Designing a nanobody against BTNL8

The target is BTNL8 isoform 2 from Pongo abelii.

Target sequence: MAFMLILVLSFYKLASGQWQVTGPGKFVQASVGEDAVFSCSLFPETSAEAMEVRFFRNQLHAVVHLYRDGEDWESKQMPQYRGRTELVKDSIAGGHVSLRLKNITPSDIGLYGCWFSSQIYDEEATWELRVAGQENPGGIGLEKKARPGRIERRPETCSGGDSGSRDSSPAALCF

Starting nanobody, numbered sequentially along the chain: DVQLVESGGGLVQPGGSLRLSCAASESIIEFYLMAWYRQGPGEQRELVAVIRDTGKIIYADSVKGRFTISRDNAKNMVYLLMSNLRPEDTAVYYCNRSPRPPWGQGTQVTVSS

This is the structural model for those sequences.
Amino acid sequence: MAFMLILVLSFYKLASGQWQVTGPGKFVQASVGEDAVFSCSLFPETSAEAMEVRFFRNQLHAVVHLYRDGEDWESKQMPQYRGRTELVKDSIAGGHVSLRLKNITPSDIGLYGCWFSSQIYDEEATWELRVAGQENPGGIGLEKKARPGRIERRPETCSGGDSGSRDSSPAALCF
Amino acid sequence: DVQLVESGGGLVQPGGSLRLSCAASESIIEFYLMAWYRQGPGEQRELVAVIRDTGKIIYADSVKGRFTISRDNAKNMVYLLMSNLRPEDTAVYYCNRSPRPPWGQGTQVTVSS
Repeated sequence: MAFMLILVLSFYKLASGQWQVTGPGKFVQASVGEDAVFSCSLFPETSAEAMEVRFFRNQLHAVVHLYRDGEDWESKQMPQYRGRTELVKDSIAGGHVSLRLKNITPSDIGLYGCWFSSQIYDEEATWELRVAGQENPGGIGLEKKARPGRIERRPETCSGGDSGSRDSSPAALCF
Repeated sequence: DVQLVESGGGLVQPGGSLRLSCAASESIIEFYLMAWYRQGPGEQRELVAVIRDTGKIIYADSVKGRFTISRDNAKNMVYLLMSNLRPEDTAVYYCNRSPRPPWGQGTQVTVSS
């Protein structure tokens, strides 16, 4: 059942010139001094040779790497990425590219994305780059500790004694 | 997310002209593909015009020669100048960077005598 639905959706997208972007996952891990590889692909398979492909940091205008008009454009990159990126295009005719970000440093930690644009349609995917041996954003300790999960706020009080009739009370918004 | 607000619609006679405006809340239009779409009564939303960050422009065949898309990056504005309007141009017009949600309220264009 799901397989047939995927086939039908793929045919509709191909016929309309629309596609989805698949990134490298939710997170990519790299070590300081090594390279990180960000693999992105189109579904259904659609050639990206004639597309604009942009790898970005945080927002689309913050360019990590630009492919446009069949060429790579270093002058459009943010200065910290110039000379540090290589776009692997061996399978670009099938809609697959990979960006190698060379010589990772802790300052490279953050949100990245890939954006593909045809003449009339665009789409993107995002992920987080994590560097081994550095604190992960939103990481383990925060999840276990910063959530006052179940802790019930025993706020040392509720400030001010506004107790409202909220049966949901007590909570904490004390508050 | 960037908000896009359409304006400039109205009632106009056949052969008339209107200029639609799309105001962006942030300076994003210079970096994105920006487009106008329209949805007529009982119809699906369709592409009208595209302007790319490079300045390349693409029109739907039904509006070529009559409509002009432009942008003003300094003002974060995208425009659609519509000339020689016809009753079949009656629709709600939408500005977006691609044919996907969220959509704005749109601006109504009605061409009738």

Every structure and binding effect here is a computer prediction, not a measurement.

Does R52Q, in the binder's CDR2, improve binding, or is it a liability? It is a predicted liability relative to the starting design, which serves as the reference. The swap removes a positive charge, but neither design has a reliable position on the target, so no contact explains the decline.

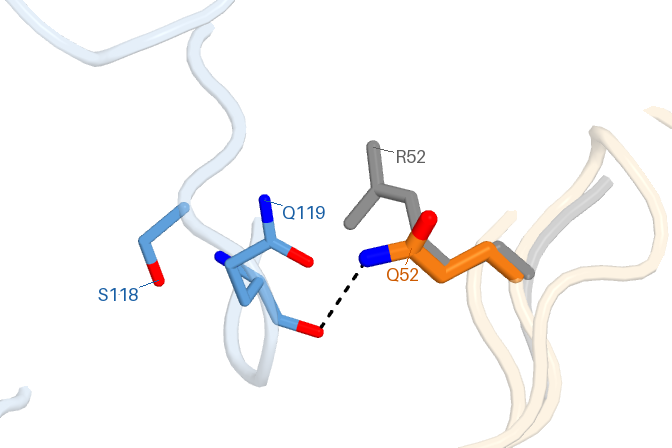
R52Q near target S118 and Q119, with the old side chain in gray, the new one in orange and target residues in blue. Only one of the repeated predictions is pictured each time, with dashes for its possible hydrogen bonds; only those that persist from model to model count as bonds in the text.

How would you characterise the impact of L33S in CDR1 and K56L in CDR2 on the bound state? The modelled bound state is destabilised. One site loses a hydrophobic side chain while the other gains one in place of a charge, and the binder's placement stays uncertain.

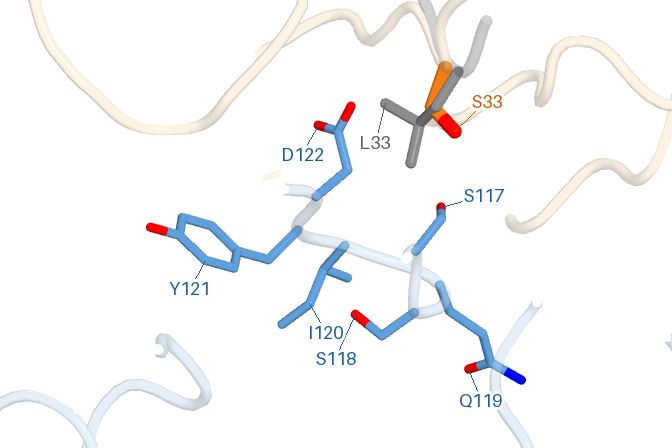
L33S with target residues S117 through D122.

Do I58A in CDR2 and R97S in CDR3 undermine the reference? Yes, predicted binding weakens. Both swaps shorten side chains, giving up hydrophobic surface and a positive charge, though there is no dependable interface in which to trace the cost.

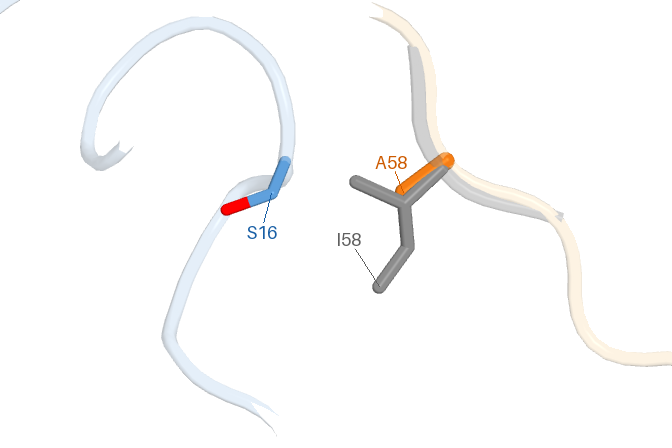
I58A with target S16.

Should you expect Y32F, in CDR1, to boost binding? No, expect a decline. Only the tyrosine hydroxyl is removed, which hints that it is useful, but the models cannot identify a partner for it.

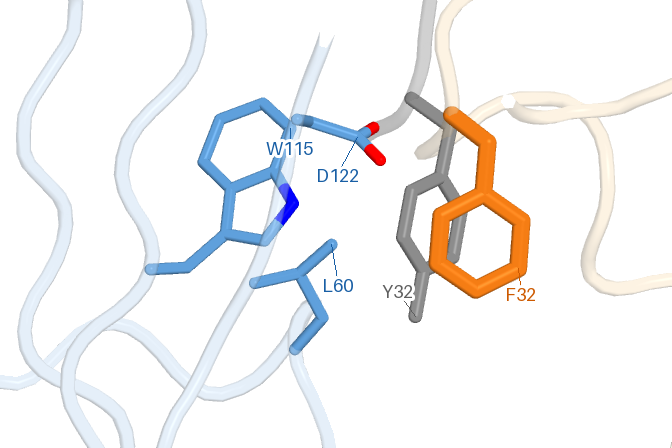
Y32F with target L60, W115 and D122.

Are Y32L in CDR1 and R100Y in CDR3 a gain-of-affinity pair? No, they reduce predicted affinity. CDR1 loses a ring and CDR3 trades a charge for one, with no trustworthy contacts to separate the effects.

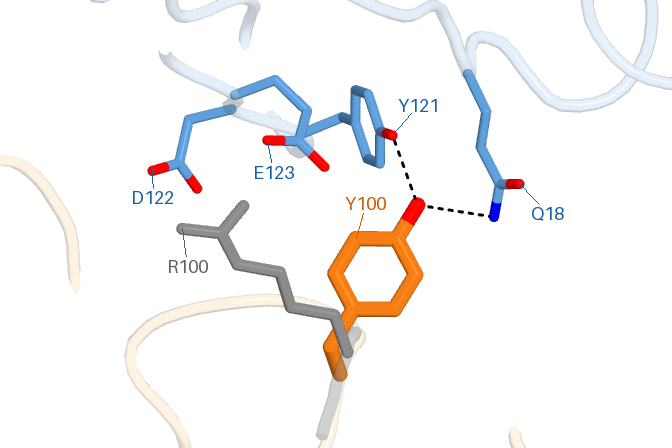
R100Y with target Q18, Y121, D122 and E123.

With R52Y in CDR2 and S98V in CDR3, does the binder become less sticky toward the target? Yes, less sticky in the model. Both swaps add hydrophobic character, yet the binder still finds no definite place to sit.

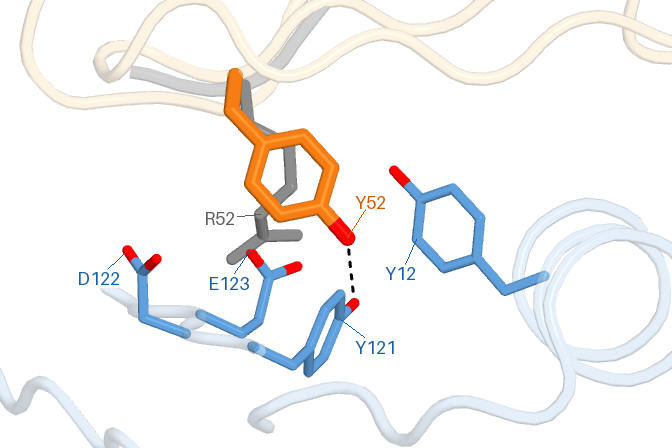
R52Y with target Y12, Y121, D122 and E123.

Does Y32L with R97Y improve binding, or is it a liability? The prediction makes it a liability. Again a CDR1 tyrosine and a CDR3 arginine are lost together, and the binding geometry is too uncertain to show why that hurts.

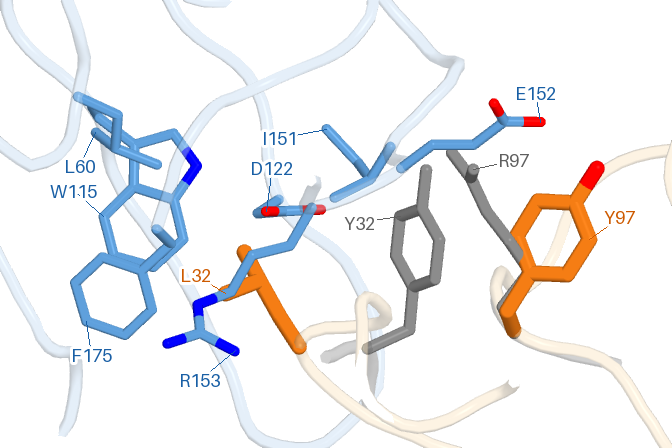
Y32L and R97Y with target residues including L60, W115, D122 and R153.

What do L33W in CDR1 and V50I in CDR2 do to the bound state? They are computed to destabilise it. Both side chains grow, but the added bulk produces no convincing fit.

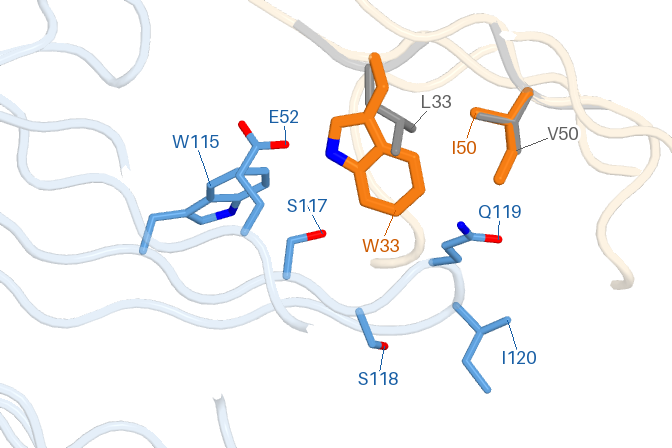
L33W and V50I with target E52, W115 and S117 through I120.

Do L33I and S98Y undermine the reference? Yes, modelled binding falls. Branching moves nearer the backbone in CDR1 and a large ring enters CDR3. With the arrangement unresolved, the cause is unclear, and the starting design remains the reference.

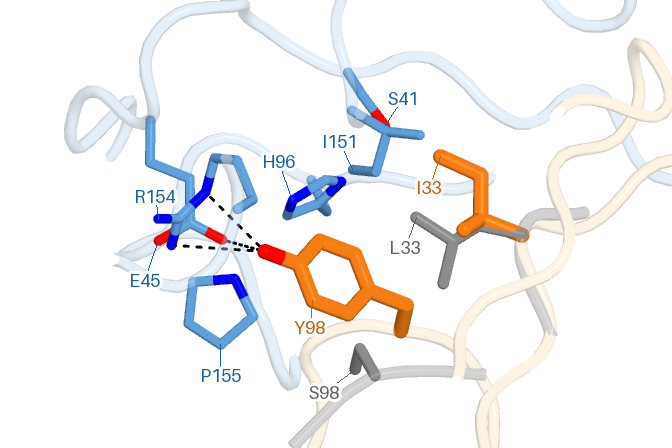
L33I and S98Y with target residues including S41, E45, H96 and R154.

Should you expect F31Y, in CDR1, to boost binding? Yes, a boost is predicted. The binder had no credible placement with F31, and now has one, with Y31 resting against L60 and H61 in a target loop. Tyrosine keeps the ring and adds a polar tip, which may suit this partly polar patch, although no hydrogen bond explains the gain. This variant becomes the reference.

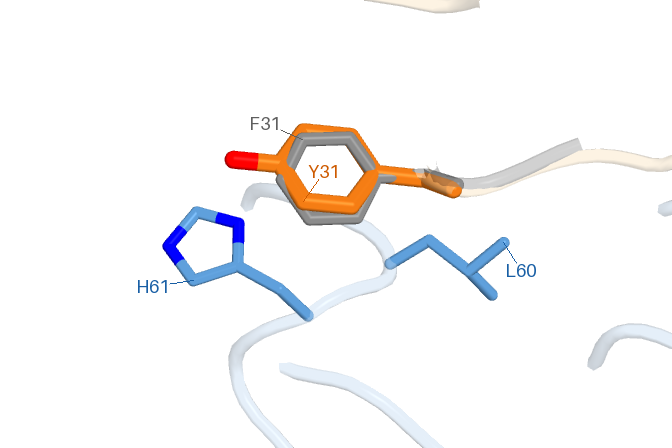
F31Y with target L60 and H61.

Are Y32H and L33F, neighbours in CDR1, gain-of-affinity swaps? No, computed affinity drops. In the reference, binder Y32 lies against target L60 and W115 and hydrogen-bonds to E124, while binder L33 touches target I120, Y121 and D122. The variant loses that defined placement. Histidine may be too short to stand in for tyrosine, or phenylalanine too bulky for its site.

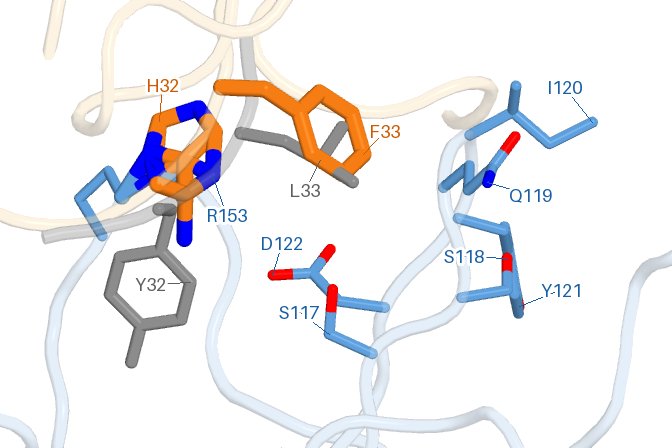
L33F and Y32H with target S117 through D122 and R153.

With I28Y in CDR1 and P99S in CDR3, does the binder become less sticky? No, it is predicted to become stickier. Binder I28 had no lasting contact, whereas Y28 reaches target Q59. Binder P99 leaned on target Q18 and Y121, whereas S99 hydrogen-bonds to Q18. The binder also shifts, and its S98 now nestles against target D122, hydrogen-bonding to both side chain and backbone. A longer reach in CDR1 and a more flexible, polar CDR3 could each contribute. Both swaps enter the reference.

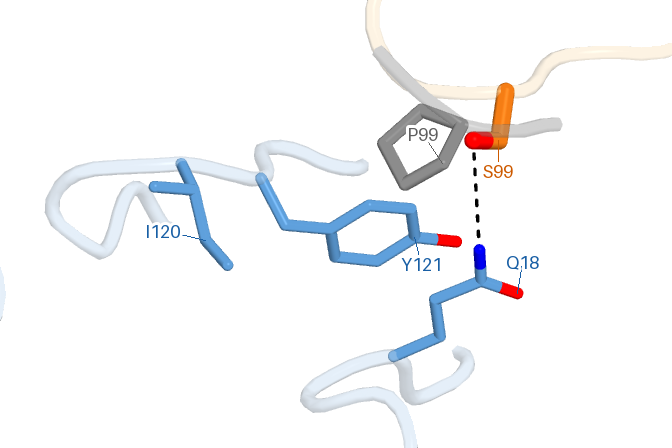
P99S with target Q18, I120 and Y121.

Does Y28L with L33S, both in CDR1, improve binding, or is it a liability? It is a large predicted liability. Binder Y28 was touching target Q59, and binder L33 covered target I120 and Y121. With both side chains smaller, the model no longer places the binder reliably. Weakening two footholds at once is a plausible cause, but neither swap can be singled out.

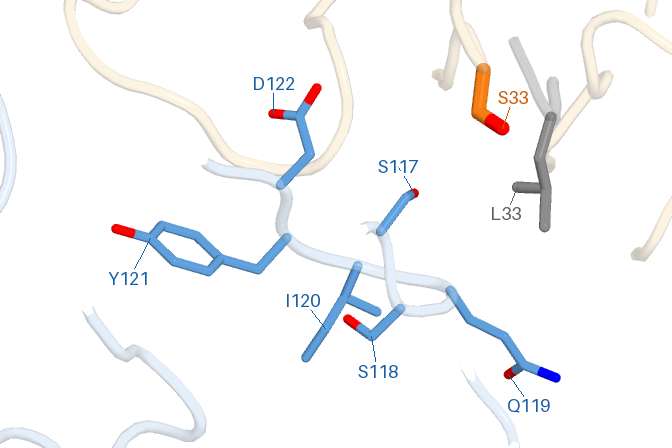
L33S with target residues S117 through D122.

How do Y32L in CDR1 and R52T in CDR2 affect the bound state? The modelled bound state is strongly destabilised. Binder Y32 sat against target L60. Binder R52 hydrogen-bonded to target S117 and the backbone of S118 and Q119, and also lay along Q119. No clear interface survives. Threonine is probably too short to reach those partners, though losing the tyrosine may matter too.

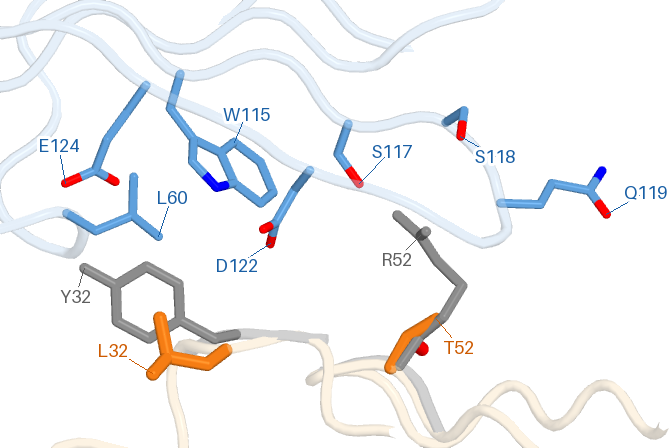
R52T and Y32L with target residues including L60, W115 and S117 through Q119.

Does L33N undermine what the reference already does well? No, it roughly keeps pace in predicted binding. Binder position 33 gives up its packing on target I120 and Y121 for a hydrogen bond to S117, and binder R97 loses its salt bridge with target D122. Gains and losses appear to cancel, suggesting that this position need not be hydrophobic. The reference is unchanged.

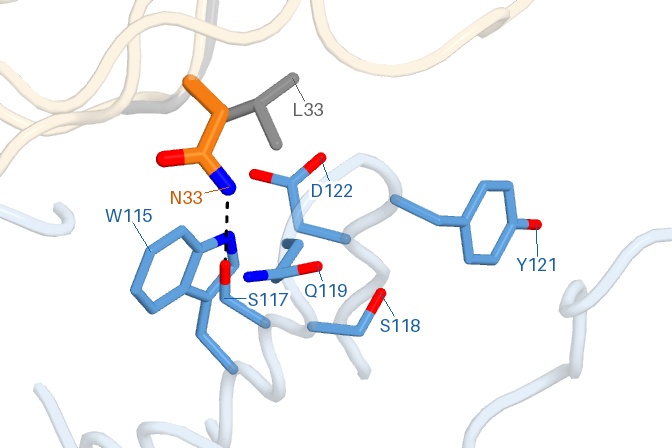
L33N with target residues including W115, S117, Y121 and D122.

Should you expect L33N together with R52K to boost binding? Yes, expect a large boost. Where binder L33 touched target I120 and Y121, N33 now sits against W115 and hydrogen-bonds to S117 and D122. Binder K52 keeps the arginine's hydrogen bonds to target S117 and the S118 and Q119 backbone, without its packing on Q119.

The binder shifts as well. Its Y31 backbone gains a hydrogen bond to target R54, and its R100 a salt bridge with target E124, while its R97 lets go of target D122 and its S98 leaves target Y121. Since L33N alone was about neutral, R52K makes the difference in this setting, though it is never tried alone. Lysine's smaller tip may leave room for the asparagine to settle in. Both swaps are kept.

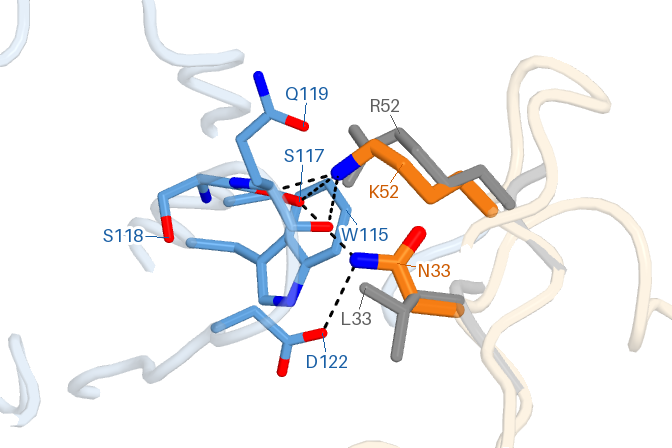
R52K and L33N with target W115, S117, S118, Q119 and D122.

That variant is the best overall, carrying I28Y, F31Y, L33N, R52K and P99S. Its predicted binding is far better than the starting design's, with moderate confidence in the modelled interface.

Final sequence: DVQLVESGGGLVQPGGSLRLSCAASESYIEYYNMAWYRQGPGEQRELVAVIKDTGKIIYADSVKGRFTISRDNAKNMVYLLMSNLRPEDTAVYYCNRSSRPPWGQGTQVTVSS

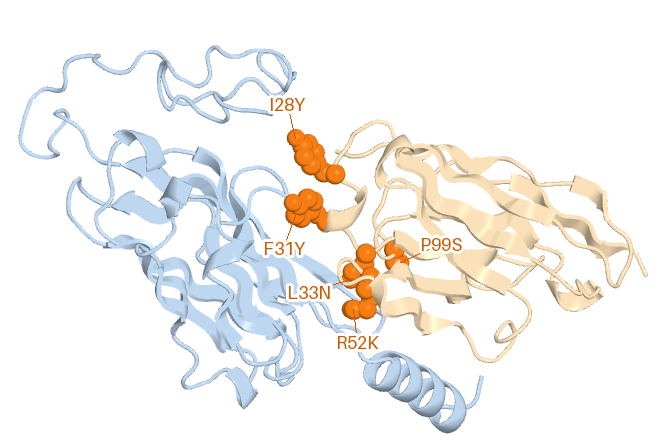
The final complex, with the target in pale blue, the binder in pale orange and side chains that differ from the start as orange spheres.

For this target, the predictions favor tyrosines in CDR1, with binder Y28 and Y31 against target H61 and binder Y32 against target L60. At the centre, they favor the pairing of a compact amide at binder position 33, bonding to target S117 and D122, with a long, positive lysine at 52, reaching S117 and the adjoining loop backbone.

Around that centre, hydrophobic binder residues L47, V50 and I58 cover target I120. Binder D53 pairs with target R54 and touches W115, although it also lies near the like-charged E52. The target's acidic strand appears to want positive charges and hydrogen-bond donors from CDR3: binder R97 meets E124, R100 meets D122, E123 and E124, and S98 bonds to D122.

The predictions argue against replacing binder Y32, removing the charge at 52, 97 or 100, or putting an aromatic ring or serine at 33. Most of those warnings come from paired swaps or uncertain structures, so they are weaker guides to any single position.